# Designing a minibinder for ribosomal protein bS6

The target was bS6 from Bacillota, a protein of the small ribosomal subunit. Its site spanned a sheet with exposed hydrophobic side chains and scattered charges, a neighbouring loop, and an arginine-rich helix.

Target sequence: MKKYEVMMIVNASLDEAQVDALEKRLFASVTDNNGTIDKIDDWGVRDFAYEIDHMKKGHYIVVNLTANNEGIEEFQRLCRINNSVIRIMVVKTESEK

Starting binder, 78 residues: GEFEFSWKNVPKSKKPEAFEYIDKFLEEYVGKTFAELQEKGMPYRVRPIYDPETNRLIIYIKDLETGEVRKRIEALPN

Here is the predicted structure of the unmutated complex.
Amino acid sequence: MKKYEVMMIVNASLDEAQVDALEKRLFASVTDNNGTIDKIDDWGVRDFAYEIDHMKKGHYIVVNLTANNEGIEEFQRLCRINNSVIRIMVVKTESEK
Amino acid sequence: GEFEFSWKNVPKSKKPEAFEYIDKFLEEYVGKTFAELQEKGMPYRVRPIYDPETNRLIIYIKDLETGEVRKRIEALPN
């Protein structure tokens, strides 16, 4: 298991229930692979410094999670195919196993 | 090699804007987002360095196959 910090930018038009449903779907990829969601830091809707995909704002969520390779790869795949996830950055916070 | 990334001295409160600037620079220079480069394991090293004295982000991108280095400096919001 490795620790990751994930920064997600989600479409700003999703309401609270839609964000909650999205998070549950995305995080299941980690927890179904024996991982954990260690912390969720929801920064809310913020103006972008630059337009992204012709949008001026997005919903920022920072997640600390613990996952094996299978879990993090499935999480990234789900984010890639979901139209409500604008951008994602996955950073490993521990480099050793 | 493989895609390489690490934060250098970037405080948590500055990471949203830092990510936006990094992703924009990657799209302009490489034509791909951070996520695309990372998932495909493309041979780039991305190193953002925060300078607290000037409140600026210095972003280095190195093409690990050619050795070419690009640099961009962005002012971060207070």

All structures and effects on binding here were computed, not measured. Each round edited the parent, meaning the best binder so far.

## The binder's contacts with the sheet and loop

Round 1 tried Trp7Arg/Thr33Trp in the binder's loops, where Trp7 rested on the target's Met89 and Thr33 on its Arg87. The pair appeared highly detrimental to predicted binding. No reliable pose emerged. Placing a charge beside methionine or crowding the arginine could each have been responsible.

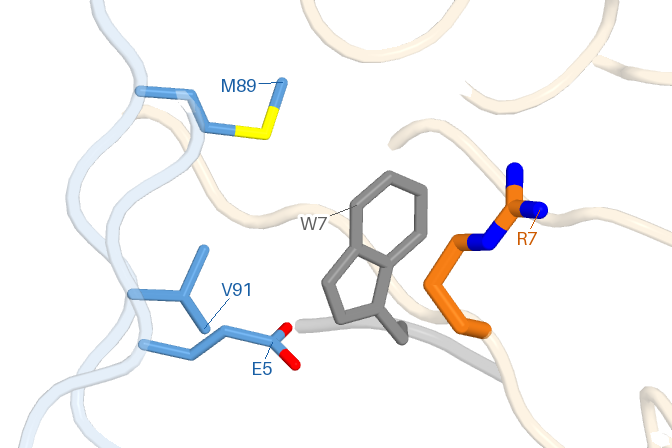
Trp7Arg overlaid on the parent's pose near the target's Glu5, Met89 and Val91, with the old side chain gray, the new one orange and target residues blue. Here and below, any dashes link polar atoms that lie close in one sampled model; the text counts only contacts that most of the models share.

Round 2 made Phe19Met/Phe34Arg. Phe19, on the binder's first helix, lay against the target's Met7, Ile9, Arg87, Ile88 and Met89, while Phe34, on the second helix, also touched Met89. The short version: likely much worse binding. The complex could not be placed with confidence, perhaps because both rings had left a largely hydrophobic patch.

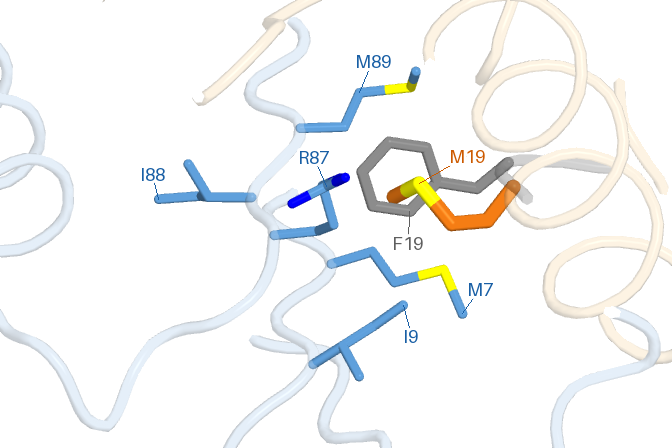
Phe19Met with the target's Met7, Ile9, Arg87, Ile88 and Met89.

Round 3 combined Phe19Asp/Glu20Asp. Next to Phe19, the binder's Glu20 packed against the target's Phe48 and Tyr60, hydrogen bonding to that tyrosine and the Ala49 backbone. This variant was predicted to bind far less avidly than the parent. Its pose was uncertain. Aspartate would be costly to bury at position 19 and might fall short of the hydrogen bonds at 20.

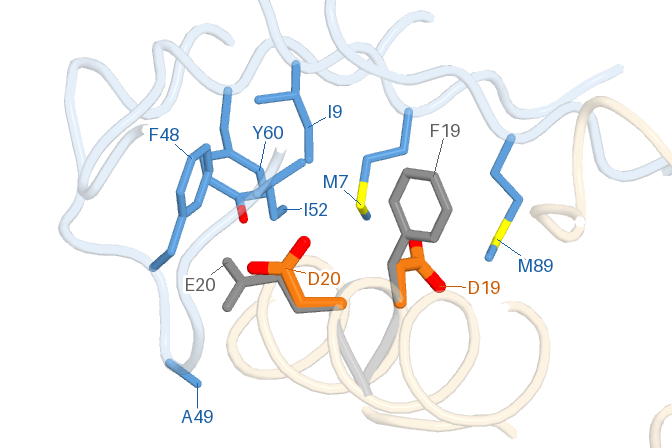
Phe19Asp/Glu20Asp overlaid on the parent's pose near the target's Met7, Ile9, Phe48, Ala49, Tyr60 and Met89.

Round 4 tested Lys15Arg/Glu74Tyr. The binder's Lys15 formed a salt bridge with the target's Glu5, while Glu74, on the binder's fourth strand, had no lasting contact. The edits appeared inconsequential for predicted binding, and the parent stayed. Arg15 kept the bridge, Tyr74 stayed clear, and Trp7 gained contact with the target's Val91. Either positive side chain seemed to serve at 15.

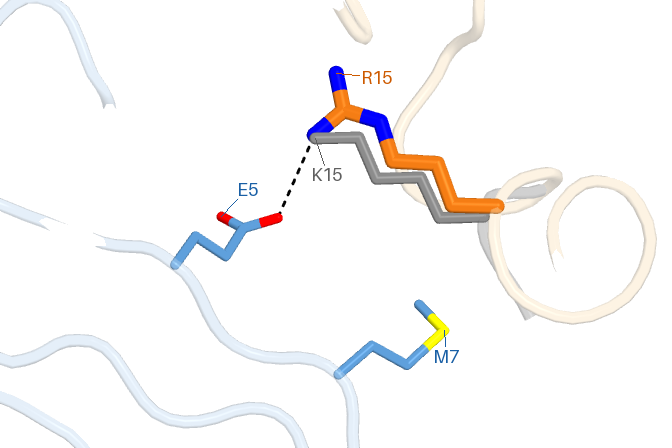
Lys15Arg beside the target's Glu5 and Met7.

Round 5 introduced Phe19Ile/Lys24Phe, changing the ring over the sheet and a first-helix lysine that leaned on the target's Tyr50. The forecast was much worse binding. No dependable pose was found. Branched isoleucine may have fitted poorly where a flat ring had been, though Phe24 could share the blame.

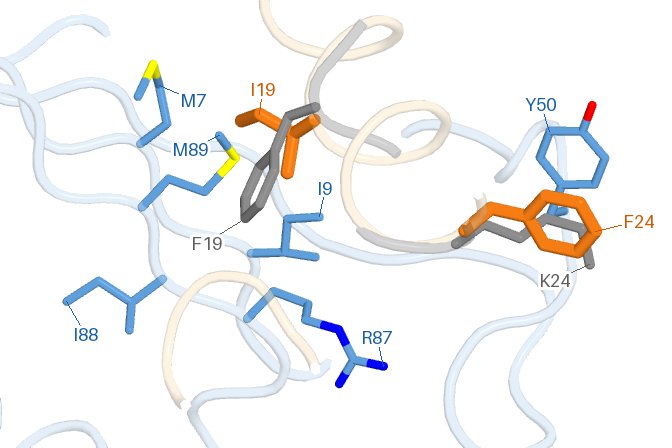
Phe19Ile/Lys24Phe with the target's Met7, Ile9, Tyr50, Arg87, Ile88 and Met89.

Round 6 paired Phe5Tyr/Lys24Glu. Phe5, on the binder's first strand, covered the target's Met89 and Val91, and Lys24 met its Tyr50. The variant was expected to bind less avidly than the parent. Tyr5 lost steady contact, although Trp7 reached Val91 and Glu24 still touched Tyr50. The added hydroxyl may have suited the greasy patch poorly, but the charge reversal was not tested separately.

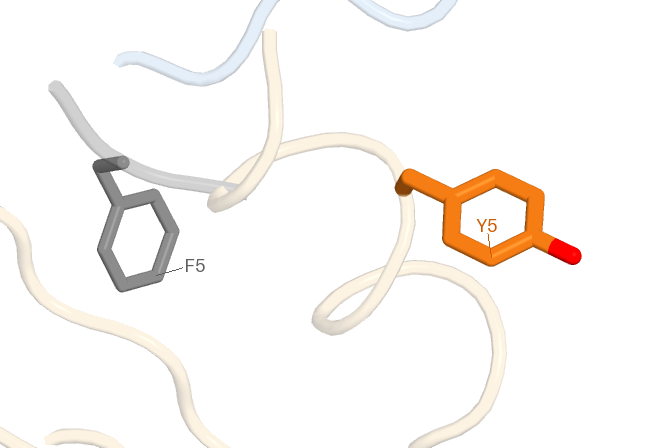
Phe5Tyr, with the old binder overlaid on the new pose and no target residue near enough to draw.

## Facing the target's helix

Round 7 tried Lys40Phe/Gly41Lys at the end of the binder's second helix, where neither residue had a steady partner. The pair appeared beneficial to predicted binding and became the parent. Phe40 packed against the target's Arg80, and Lys41 formed a salt bridge with its Glu73. Aromatic rings can lie favorably against arginine, so either new contact could have helped.

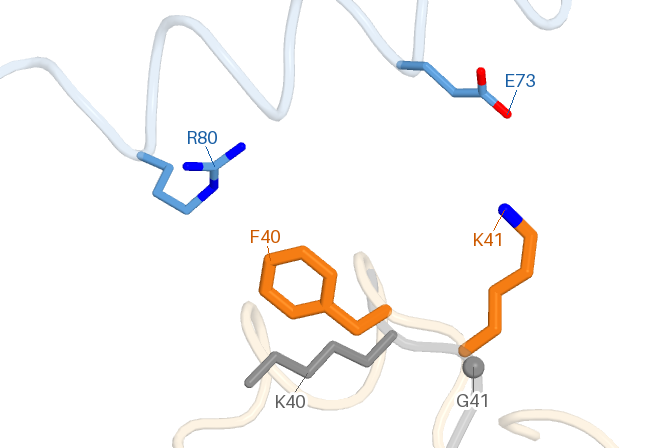
Lys40Phe/Gly41Lys beside the target's Glu73 and Arg80.

Round 8 made Lys12Arg/Glu39Lys. Lys12, on the binder's first helix, bridged to the target's Asp41 and packed on its Trp43, near the like charge of its Lys39. The binder's Glu39 touched the target's Gln76 and paired with Arg80. In short, binding was likely worse. Arg12 added a bridge to the target's Glu5 and contacts with Val62 and Asn64, but the binder's new Lys39 put positive charge beside Arg80. Repulsion there may explain why the contacts of Phe40 and Lys41 disappeared.

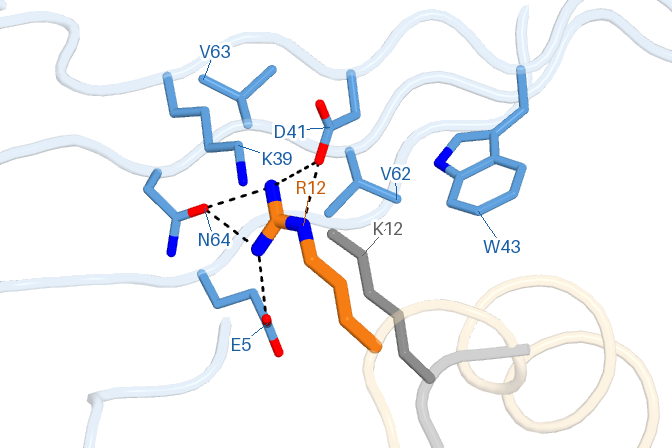
Lys12Arg among the target's Glu5, Lys39, Asp41, Trp43, Val62 and Asn64.

Round 9 tested Glu39Phe alone, replacing the binder's salt bridge to the target's Arg80. This variant was predicted to bind more avidly than the parent and was carried forward. Phe39 packed against the target's Gln76, Arg77 and Arg80. Covering these long side chains with a ring was apparently worth more than an exposed charge pair.

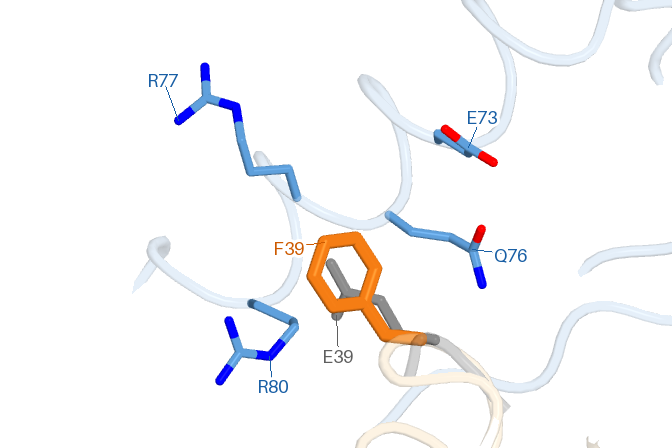
Glu39Phe with the target's Glu73, Gln76, Arg77 and Arg80.

Round 10 combined Phe39Leu/Phe40Ala, replacing both binder rings that lay against the target's Arg80. The edits appeared detrimental to predicted binding. Leu39 reached only Arg80, and Ala40 made no steady contact. The smaller side chains probably covered too little of the helix.

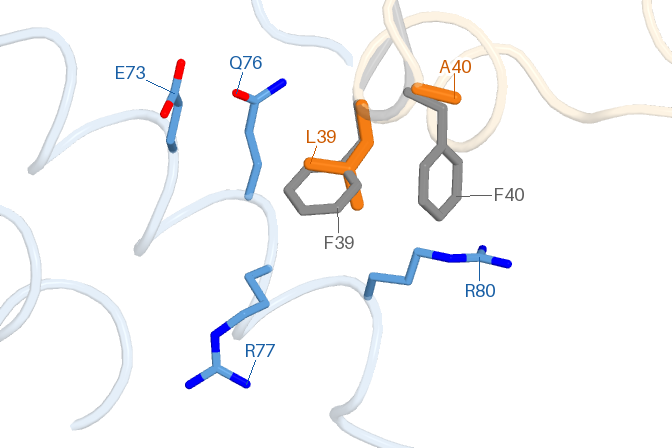
Phe39Leu/Phe40Ala beside the target's Glu73, Gln76, Arg77 and Arg80.

## The sheet's acidic patch and the surface around Met89

Round 11 tried Lys12Ala, changing the binder residue that met the target's Asp41 and Trp43. The prediction came out as weaker binding. Ala12 only grazed Trp43, the salt bridge vanished, and Trp7 lost the target's Val91. A long, positive side chain seemed useful here despite the target's nearby Lys39.

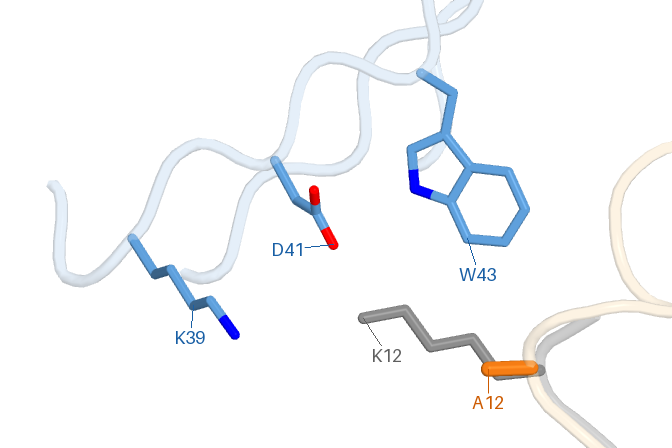
Lys12Ala near the target's Lys39, Asp41 and Trp43.

Round 12 paired Lys12Arg/Ala35Ser. Lys12 held its bridge to the target's Asp41, while Ala35, on the binder's second helix, just brushed the target's Ile88. The variant was expected to bind more avidly than the parent and replaced it. Arg12 kept the lysine's contacts, and Ser35 hydrogen bonded to the Ile88 backbone, although Phe19 no longer touched that residue. The new bond was a plausible source of the gain, but neither edit was isolated.

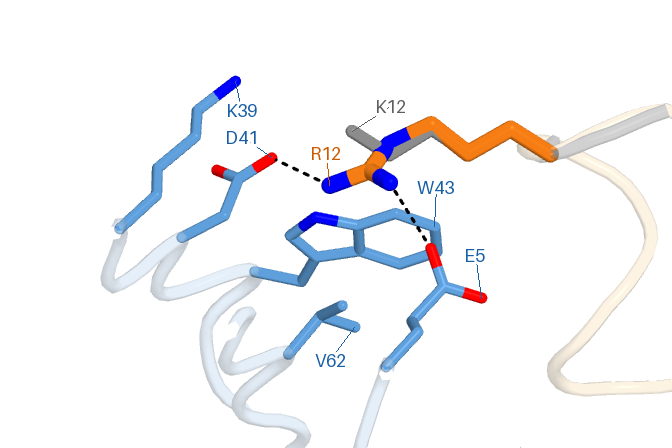
Lys12Arg with the target's Glu5, Lys39, Asp41, Trp43 and Val62.

Round 13 made Phe34Ile, where the binder's ring rested on the target's Met89. The edit appeared strongly detrimental to predicted binding. Ile34 still touched Met89, and Arg12 gained the target's Val62, so the contacts did not explain the drop. The ring may have mattered for a close fit or for the binder's own core.

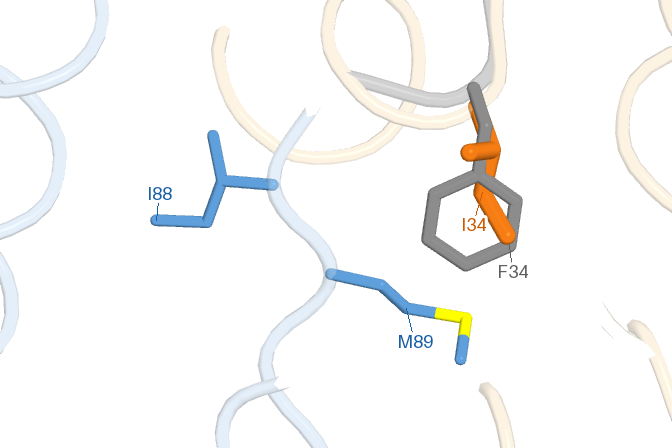
Phe34Ile beside the target's Ile88 and Met89.

Round 14 introduced Arg12Glu/Ile22Leu on the binder's first helix. Arg12 paired with the target's Asp41, while Ile22 had no regular contact. The upshot was likely much worse binding. Glu12 still touched the target's Trp43 but lost the bridge and sat near the negative Glu5, while Leu22 only skimmed Met89. The binder's Trp7 and Tyr21 also lost the target's Val91 and Tyr50, respectively. Charge reversal was the likelier cause, consistent with round 11.

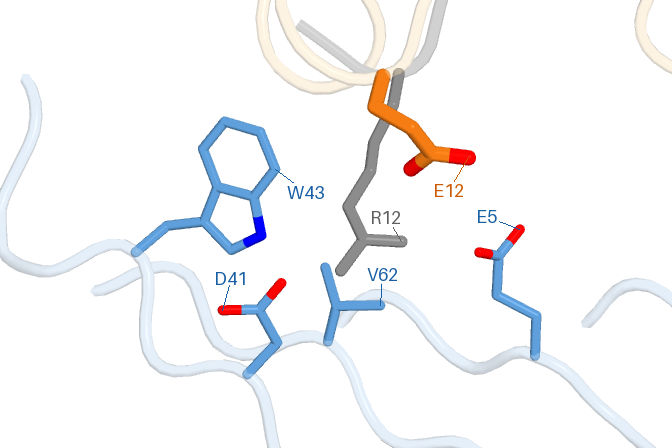
Arg12Glu among the target's Glu5, Asp41, Trp43 and Val62.

## The helix contacts and the sheet's centre

Round 15 tried Phe39Glu/Lys41Gly, restoring starting residues where the binder's Phe39 lay along the target's helix and Lys41 paired with its Glu73. The variant was predicted to bind far less avidly than the parent. Glu39 regained its bridge to the target's Arg80 without touching Gln76 or Arg77, and Gly41 had no partner. Phe19 recovered the target's Ile88, but that evidently could not offset the losses along the helix.

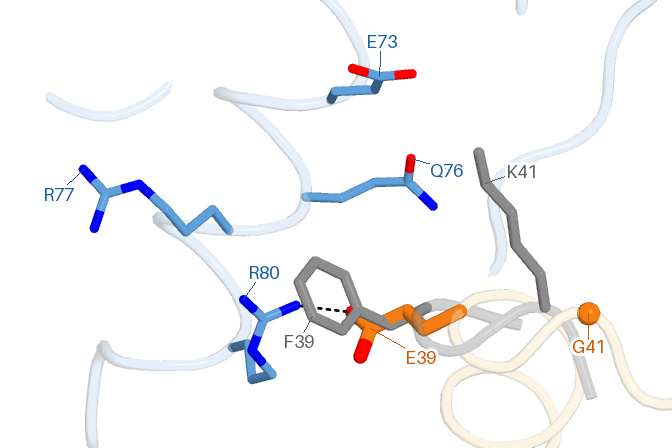
Phe39Glu/Lys41Gly with the target's Glu73, Gln76, Arg77 and Arg80.

Round 16 combined Phe19Tyr/Lys24Pro. The binder's Phe19 covered the target's Met7, Ile9, Arg87 and Met89, and Lys24 touched its Tyr50. The pair appeared severely detrimental to predicted binding. No trustworthy pose resulted. A buried hydroxyl or a proline distorting the first helix could each account for that.

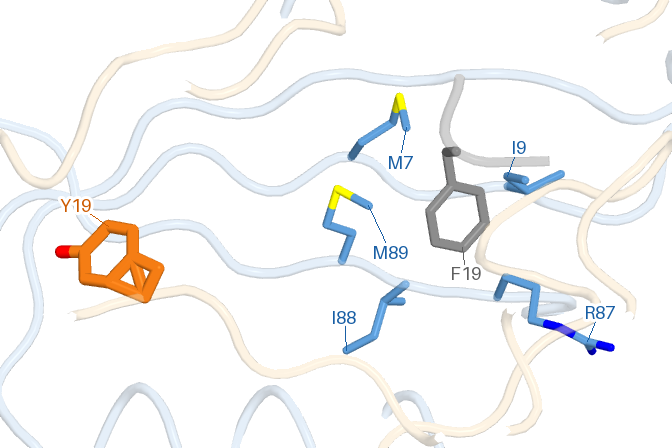
Phe19Tyr overlaid on the parent's pose near the target's Met7, Ile9, Arg87, Ile88 and Met89.

Round 17 tested Phe19His alone, at the same spot over the sheet. The short version: likely far worse binding. The pose was again unresolved, and this time position 19 alone was responsible. Together with the earlier replacements, this suggested a need for a ring that was both flat and nonpolar.

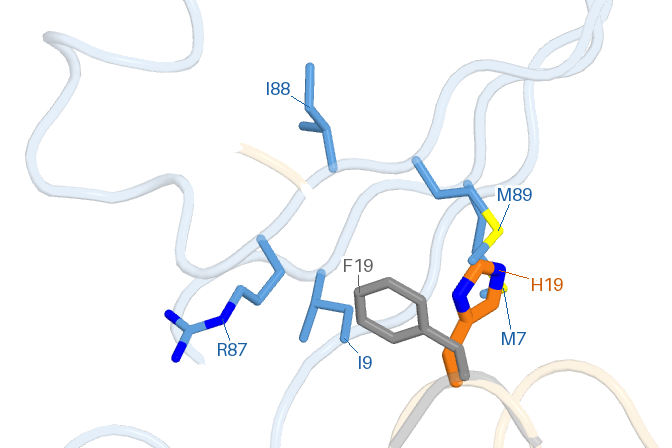
Phe19His overlaid on the parent's pose near the target's Met7, Ile9, Arg87, Ile88 and Met89.

## What bS6 wants from a binder

The best design came from round 12 and carried Lys12Arg/Ala35Ser/Glu39Phe/Lys40Phe/Gly41Lys. It had a confidently modelled interface and was predicted to bind far better than the start.

Final binder: GEFEFSWKNVPRSKKPEAFEYIDKFLEEYVGKTFSELQFFKMPYRVRPIYDPETNRLIIYIKDLETGEVRKRIEALPN

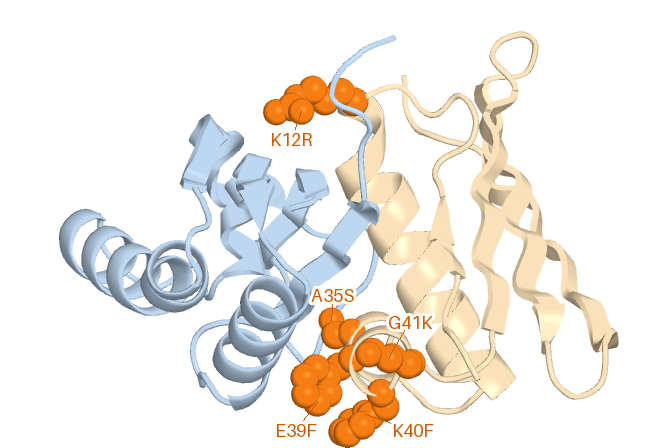
The final complex, with the target pale blue, the binder pale orange and side chains that differ from the start as orange spheres.

The predictions favored an aromatic core over the target's Met7, Ile9, Met89 and Val91. The binder's Phe19 and Phe34 had the clearest support, with Phe5 and Trp7 alongside. Against the target's arginine-rich helix, they favored phenylalanine at binder position 39 and, as a pair, Phe40 and Lys41.

Around that core, the favored designs had long, positive side chains at binder positions 12 and 15, facing the target's Asp41 and Glu5. They also hydrogen bonded to the target's backbone through Glu20, Ser35 and Gln38, although those bonds were never tested individually.

The predictions argued against replacing the binder's Phe19 or Phe34, putting a short or acidic residue at 12, or placing a charge at 39, especially a positive one beside the target's Arg80.